Mutating an antibody Fv against human proactivator polypeptide

Target, a segment of human proactivator polypeptide: AYVSDVYCEVCEFLVKEVTKLIDNNKTEKEILDAFDKMCSKLPKSLSEECQEVVDTYGSSILSILLEEVSPELVCSMLHLCSGTRHHHHHH

Starting Fv: VH: QVQLQQSGAELVKPGASVKLSCTPSGFTSTRYFIQWVKQRPEQGLEWIGRIFMYNGRTKYDPKFQGKATITADTSSNTAYLQLSSLTSEDTAVYYCASQLEGDLVGQFLAYWGQGTTVTVSS VL: DIEMTQSPSSLGVSVGEKVTMSCKSSQNLFFLYLNKYQLAWYQQKPGQSPKLLIYWASTRASGVPDRFTGTGSGTDFTLTISSVKAEDLAVYYCQQGVFPYITFGAGTKLELK

Backbone model:
């Protein structure tokens, strides 16, 4: 199923933020507890959707990234981004 | 073992409000949802909404916006469903339910309370 | 909004018969991360709470007998009871779990003759 561009934008932001914390050797608990702070970095117009995504998907985003899946694939694998959109930008 | 204990049956008049409770036990953290489901007599199941027990954030089916209010009390680890402006259409059994611990993405309801019957009579 | 359509609305069977019932969704329920479908089946016996039978379209919940099998893909799903027992008298509901909502089918009532 396809989800709106807002959820996609939120997911891509969260993947970047979680990747930073993994690279800085934060624990799983520290990363999970940091999700609300991540959402506060986004414009208020994205706050509710960010909160929805972190509550439902936060642990999955972390798990996928710890399995060393390429960050570019995470959001399409969770159906928060369309899988077909990543091929549009080179024309 | 996860269990969900619900409050007792309610007999209420039209126009009143009622507040139902659901107290989980057996979870190892607060990172779980409590979902609320309505079942009118001889009818199917309708999802009302959910609350994330970690932070109290809610999501509702649009059909229940304005009718239902879901809250939680973190000190007692109890979720509540408040129904306002009751009519005969609100006569139903109300269930709380939750997902397998650690599986929030699969929105499948593994644990169910015993249900609370609300009867709205004039 | 995803619609879930169950058929038949009811059916009568004898003990020992094979039973199938259908659930159709208005959208494909495929979830790429797990390579599975976001579809569950519930059993509700008279006077009892619903009980999860099958999740991720084909995974039996703990304690569910082998006679219950979930199959299907895309938008079309089937619950099969290979040899019906008297205790299987219930209404069976399918349910989709696609974020952010949950939707149930209207149910299939199984009646024993």
């Amino acid at each position: 199923a396809y989800v709106s561009d807002v959820y996609c934008e939120v997911c891509e932001f969260l993947v970047k933020e979680v990747t930073k914390l993994i690279d800085n050797n934060k624990t799983e608990k520290e990363i999970l507890d940091a999700f609300d702070k991540m959402c506060s970095k986004l414009p208020k117009s994205l706050s509710e959707e960010c909160q929805e995504v972190v509550d439902t998907y936060g642990s999955s985003i972390l798990s996928i990234l710890l399995e060393e899946v390429s960050p570019e694939l995470v959001c399409s694998m969770l159906h928060l981004c369309s899988g077909t959109r990543h091929h549009h930008h080179h024309h | 073992q996860v269990q969900l204990q619900q409050s007792g049956a309610e007999l209420v008049k039209p126009g009143a409000s009622v507040k139902l409770s659901c107290t989980p036990s057996g979870f190892t953290s607060t990172r779980y949802f409590i979902q609320w489901v309505k079942q009118r007599p001889e009818q199917g199941l309708e999802w009302i909404g959910r609350i994330f027990m970690y932070n109290g954030r809610t999501k509702y089916d649009p059909k229940f916006q304005g009718k239902a209010t879901i809250t939680a009390d973190t000190s007692s680890n109890t979720a509540y469903l408040q129904l306002s402006s009751l009519t005969s259409e609100d006569t139903a059994v109300y269930y709380c339910a939750s997902q397998l611990e650690g599986d929030l993405v699969g929105q499948f309801l593994a644990y169910w309370g015993q249900g609370t019957t609300v009867t709205v009579s004039s | 909004d995803i619609e879930m359509t169950q058929s038949p609305s009811s059916l009568g069977v004898s003990v020992g018969e094979k039973v199938t019932m259908s659930c159709k969704s208005s959208q494909n329920l495929f979830f790429l991360y797990l390579n599975k479908y976001q579809l569950a089946w519930y059993q509700q016996k008279p006077g009892q709470s619903p009980k999860l039978l099958i999740y991720w379209a084909s995974t039996r919940a703990s304690g569910v007998p082998d006679r219950f099998t979930g199959t299907g893909s895309g938008t079309d799903f089937t619950l099969t009871i290979s040899s019906v027992k008297a205790e299987d008298l219930a209404v069976y509901y399918c349910q989709q779990g696609v974020f952010p909502y949950i939707t149930f089918g209207a149910g299939t009532k199984l009646e024993l003759k």

The site was largely helical. VH faced an acidic patch formed by target Asp33, Asp36, Glu52 and Asp55, while VL covered a more hydrophobic surface around target Tyr57, Ile64, Met77 and Leu78. Binder residues are marked VH or VL, unmarked residues are the target's, and numbering is sequential along each chain. All complexes were modeled, and all binding outcomes were predicted from them rather than measured.

The first variant was VH Asn55Thr + VH Leu104Gly. The asparagine, in CDR-H2, had hydrogen-bonded to target Asp55, and the leucine, in CDR-H3, had grazed Asp55 and Thr56. Against the starting Fv, the pair was predicted to make a better binder, and it became the reference. The threonine kept the hydrogen bond and also packed against Asp55, the glycine made no steady contact, and VH Arg31 let go of Leu32. Closer packing or a freer loop may have helped, but the mutations were not separated.

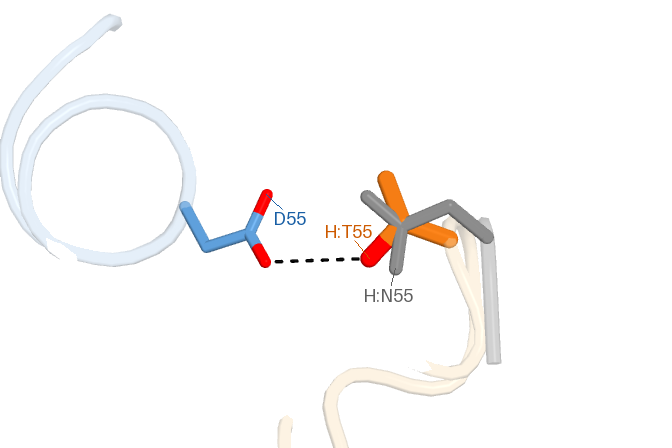
VH Asn55Thr beside target Asp55, with the old side chain gray, the new one orange and the target blue. These views use one predicted model apiece and draw its polar contacts as dashes; a bond that most other predictions lack is treated as absent in the text.

Next came VH Phe52Glu + VL Leu32Trp + VL Phe99Tyr. VH Phe52 had rested on Asp55, and VL Leu32 had touched Met77, with a backbone hydrogen bond to His79. VL Phe99, in CDR-L3, had lain against Tyr7, Glu52, Val53, Thr56, Tyr57 and Leu80. Of the two designs, the reference was by far the better predicted binder. The variant could not be placed reliably on the target. A carboxylate beside Asp55 may have been repelled, though any of the mutations could have contributed.

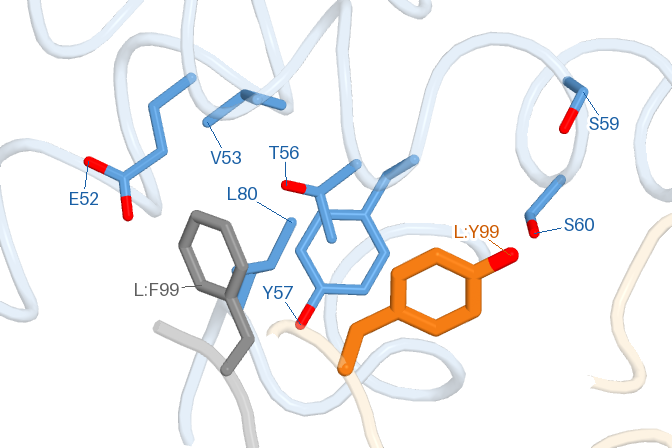
VL Phe99Tyr with target residues including Glu52, Thr56, Tyr57 and Leu80.

VH Phe33Trp + VH Tyr54Lys replaced a CDR-H1 ring lying on Asp55 and Thr56 and a CDR-H2 ring that brushed Asp33. Per the model, binding moved downward from the reference. The tryptophan touched only Asp55 and the lysine found no steady partner, although VH Lys59 gained a hydrogen bond to Tyr7. Losing the Thr56 and Asp33 contacts probably outweighed that gain.

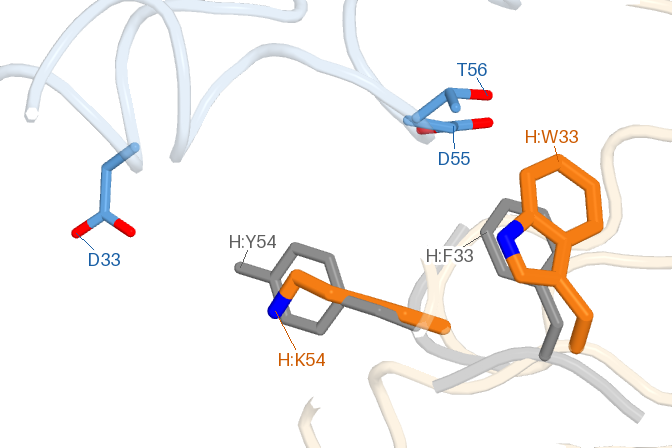
VH Phe33Trp + VH Tyr54Lys with target Asp33, Asp55 and Thr56.

VL Leu29Phe + VL Phe30Tyr + VL Phe31Ile altered CDR-L1. The first position had lacked steady contact, the second had made a backbone hydrogen bond to His79, and the third had packed against Tyr57, Leu78 and His79. With these applied, predicted binding was roughly maintained, and the reference stayed. VL Phe29 reached His79 and VL Tyr30 kept the backbone bond, but VL Ile31 only skimmed the surface. VL Leu32 switched its backbone bond from His79 to Met77, and VL Tyr33 traded Leu78 for Glu67. Gains and losses seemed to cancel.

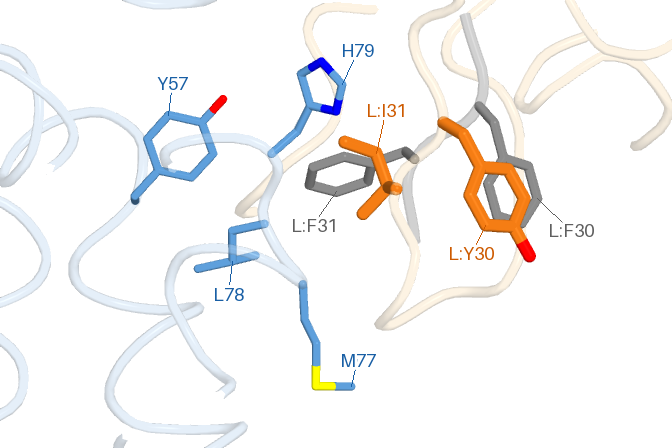
VL Phe30Tyr + VL Phe31Ile with target Tyr57, Met77, Leu78 and His79.

VL Phe99Ile, alone, removed the ring spanning Tyr7, Glu52, Val53, Thr56, Tyr57 and Leu80. Relative to the reference, computed affinity was sharply lowered. The isoleucine retained only Thr56 and Tyr57, and both VL Phe31 and VL Leu32 lost contacts with His79. A beta-branched side chain may have fitted poorly here and unsettled the neighboring CDR-L1.

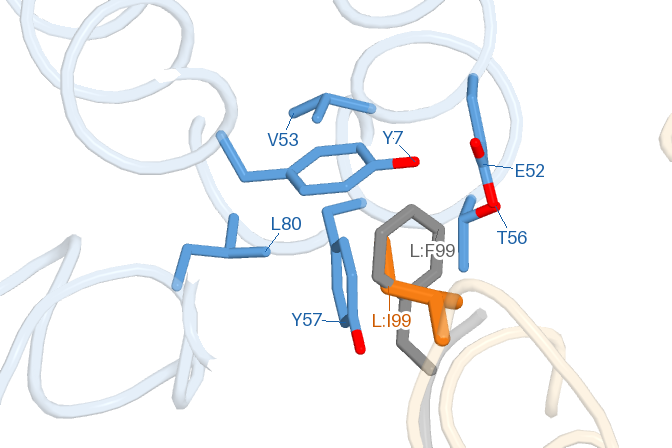
VL Phe99Ile with target Tyr7, Glu52, Val53, Thr56, Tyr57 and Leu80.

VL Gln38Pro changed a CDR-L1 residue with no lasting target contact. Against the reference, it was predicted to leave a poorer binder. The proline made no contact either, so the interface offered no explanation. Its rigid ring and missing backbone NH might have strained the base of the loop.

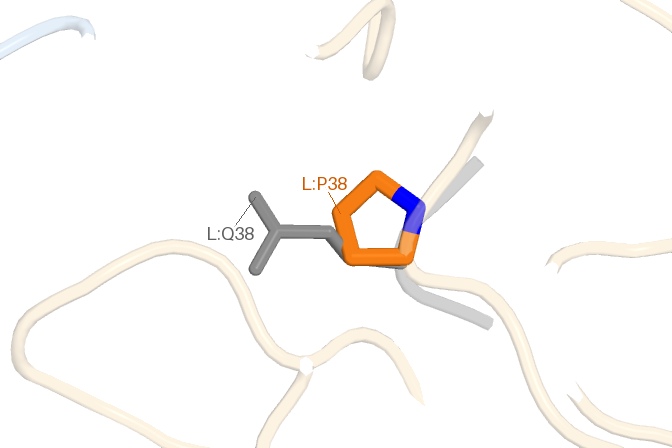
VL Gln38Pro, with no target residue close enough to draw.

VH Arg57Lys replaced a CDR-H2 arginine that formed salt bridges with Asp36 and Asp55 and leaned on Gln51. Between variant and reference, the better predicted binder was the reference. The lysine kept Gln51 but neither bridge. Elsewhere, VH Lys59 gained a hydrogen bond to Tyr7 and VL Phe30 lost its bond to His79. Charge alone seemed insufficient, probably because the broad guanidinium group can engage two carboxylates at once.

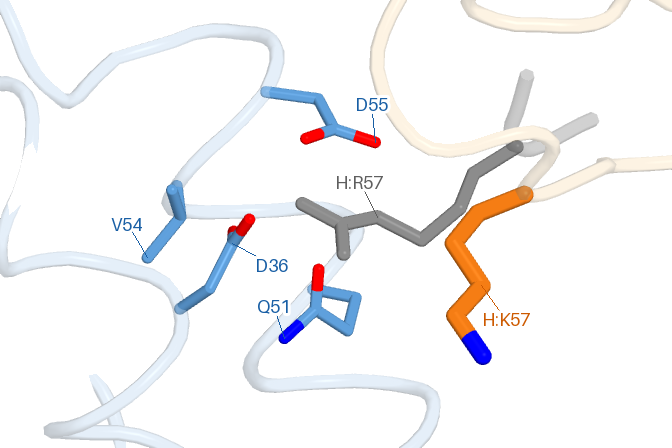
VH Arg57Lys with target Asp36, Gln51, Val54 and Asp55.

VH Gln107Leu + VL Phe99Ile changed a CDR-H3 glutamine that grazed Thr56, together with the broadly packed CDR-L3 ring. Modeled binding moved far downward from the reference. The leucine had no steady contact, the isoleucine touched Tyr2, Tyr7, Thr56 and Tyr57, and VL Leu32 again lost its His79 bond. The isoleucine, already costly alone, likely explained the drop.

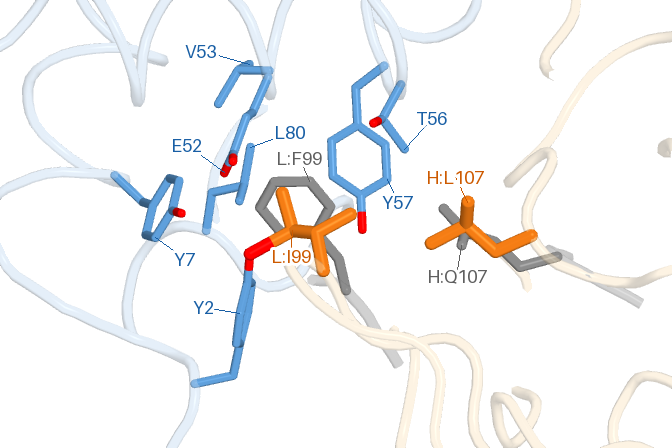
VH Gln107Leu + VL Phe99Ile with target residues including Tyr2, Tyr7, Thr56 and Tyr57.

VL Leu34Tyr + VL Phe99Ile paired the same ring replacement with a mutation at a CDR-L1 position lacking steady contact. With both applied, binding was predicted to be greatly reduced. The tyrosine stayed off the target, and the isoleucine met only Glu52, Thr56 and Tyr57. Its fit was again the probable cause.

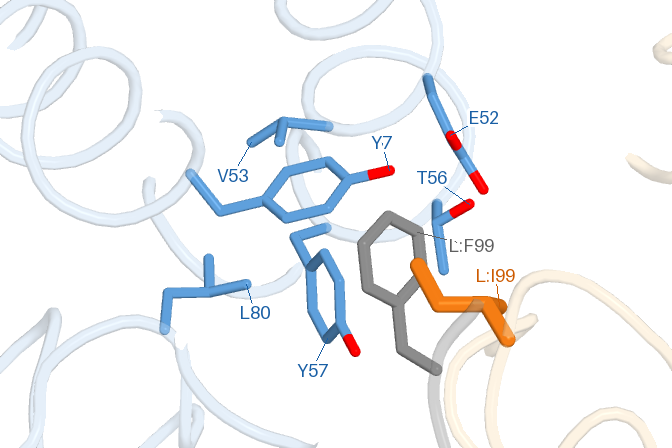
VL Phe99Ile with target residues including Glu52, Thr56 and Tyr57.

VH Thr55Arg + VL Leu34Tyr + VL Phe99Pro replaced the threonine bonded to Asp55, the noncontacting leucine and the ring reaching from Tyr7 to Leu80. Computed affinity was raised, and this variant became the reference. The arginine packed against Asp36 and formed a salt bridge with it, while the tyrosine made no steady contact. The proline rested on Thr56 and made a backbone-to-backbone hydrogen bond with Ala1. VH Arg31 regained Leu32 and VH Arg50 bonded to Thr56. Lost were the packing of VH Phe33 against Thr56 and of VH Lys59 against Glu52, and the VL Phe30 bond to His79. Proline may have shaped CDR-L3 in a way that offset the missing ring, but this variant isolated no single mutation.

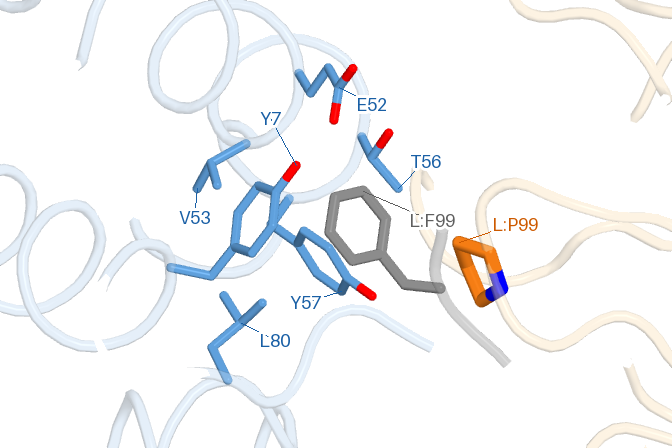
VL Phe99Pro with target residues including Tyr7, Thr56, Tyr57 and Leu80.

VH Asp103Lys reversed the charge of a CDR-H3 residue without a steady target partner. Against the new reference, it was predicted to give a poorer binder. The lysine found no partner either, leaving the result unexplained by contacts. Extra positive charge was apparently no automatic benefit against this acidic target.

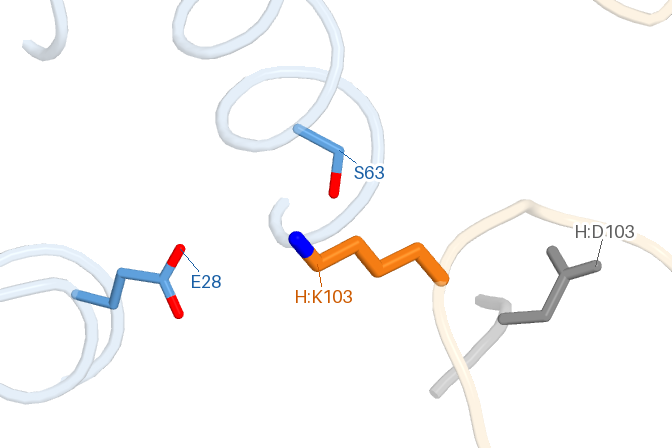
VH Asp103Lys with target Glu28 and Ser63.

VH Arg55Thr exchanged the arginine bridging to Asp36 for the earlier threonine. Of the two designs, the better predicted binder was the variant, which became the reference. The threonine again packed against Asp55 and hydrogen-bonded to it, while VH Arg31 lost its Asp33 salt bridge and its bond to the Leu32 backbone. A compact polar residue seemed to suit this position, implying that the preceding gain had come from the VL pair.

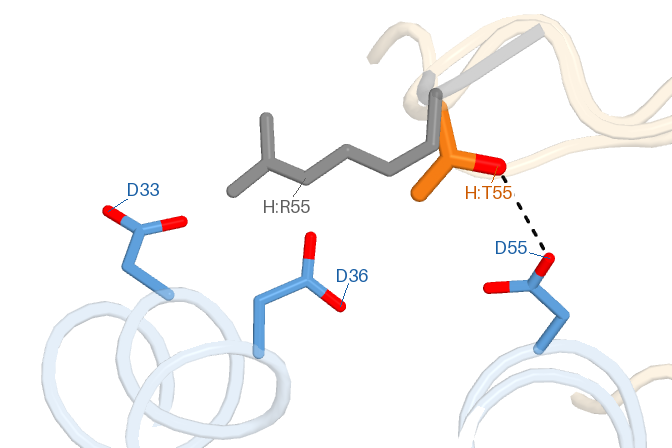
VH Arg55Thr with target Asp33, Asp36 and Asp55.

VL Tyr33Met replaced a CDR-L1 tyrosine that lay against Ile64 and Met77, hydrogen-bonded to Glu67 and shared a backbone bond with Met77. Per the model, binding moved steeply downward. The methionine merely brushed Leu78, and VL Leu32 lost its His79 bond. A flexible thioether probably could not substitute for a ring and hydroxyl that anchored the loop.

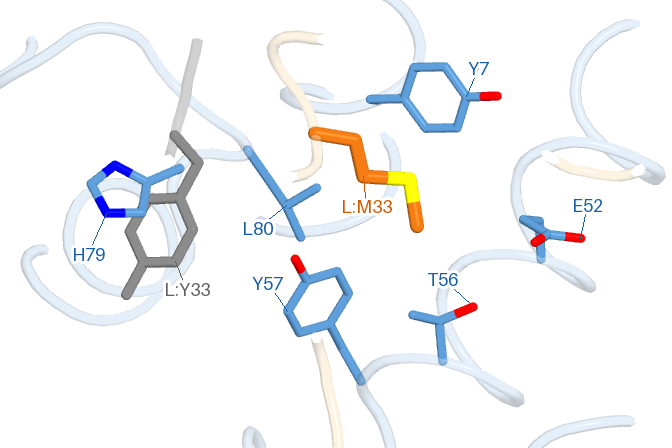
VL Tyr33Met, with the old binder laid onto the new pose, and target residues including Tyr57, His79 and Leu80.

VH Arg57Thr shortened the side chain that bridged Asp36 and Asp55 and touched Gln51. With it applied, expected binding was strongly reduced. The threonine kept Gln51 and hydrogen-bonded to Asp55, VH Arg50 gained a bond to Tyr2, and VL Tyr33 reached Leu78. These contacts apparently could not repay the lost salt bridges.

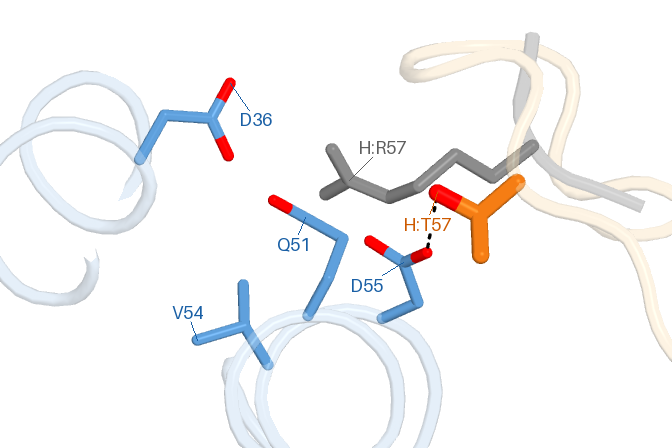
VH Arg57Thr with target Asp36, Gln51, Val54 and Asp55.

VH Arg31Ile + VL Pro99Glu replaced the CDR-H1 arginine resting on Leu32 and the proline resting on Thr56. Relative to the reference, predicted affinity was greatly lowered. No dependable bound arrangement emerged. Both mutations made the binder more negative against an acidic surface, a plausible cause, though neither was tested alone.

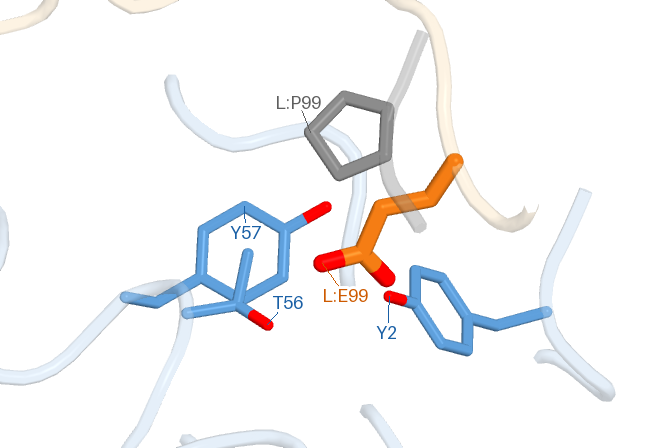
VL Pro99Glu, with the variant laid onto the earlier design's pose, and target Tyr2, Thr56 and Tyr57.

The best design carried VH Asn55Thr + VH Leu104Gly + VL Leu34Tyr + VL Phe99Pro. It was predicted to bind far better than the starting Fv, with a confidently modeled interface.

Final Fv: VH: QVQLQQSGAELVKPGASVKLSCTPSGFTSTRYFIQWVKQRPEQGLEWIGRIFMYTGRTKYDPKFQGKATITADTSSNTAYLQLSSLTSEDTAVYYCASQLEGDGVGQFLAYWGQGTTVTVSS VL: DIEMTQSPSSLGVSVGEKVTMSCKSSQNLFFLYYNKYQLAWYQQKPGQSPKLLIYWASTRASGVPDRFTGTGSGTDFTLTISSVKAEDLAVYYCQQGVPPYITFGAGTKLELK

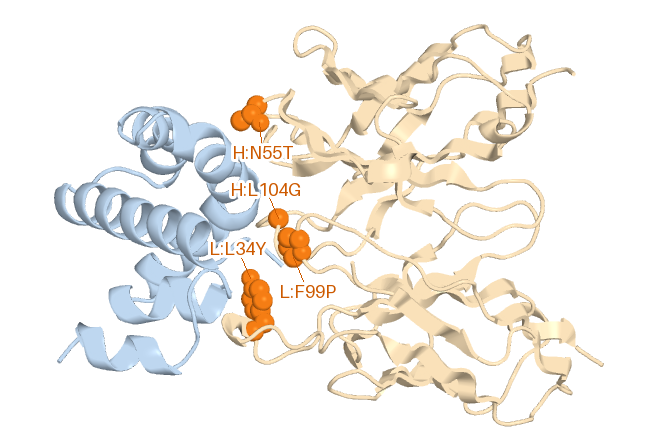
The final complex, with the target pale blue, the binder pale orange and side chains differing from the start as orange spheres.

The predictions favored two anchors: arginine at VH 57, spanning target Asp36 and Asp55, and tyrosine at VL 33, engaging target Ile64, Glu67 and Met77. They preferred a small hydrogen-bonding threonine at VH 55. Aromatics at VH 33, 52 and 54 were retained, though tested only in combinations. At VL 99, proline accompanied by VL Tyr34 was favored despite sparser packing, suggesting that loop shape mattered alongside contact. The predictions argued against isoleucine at VL 99, proline at VL 38, lysine at VH 103, replacing either anchor and, less certainly, adding carboxylates opposite the acidic patch.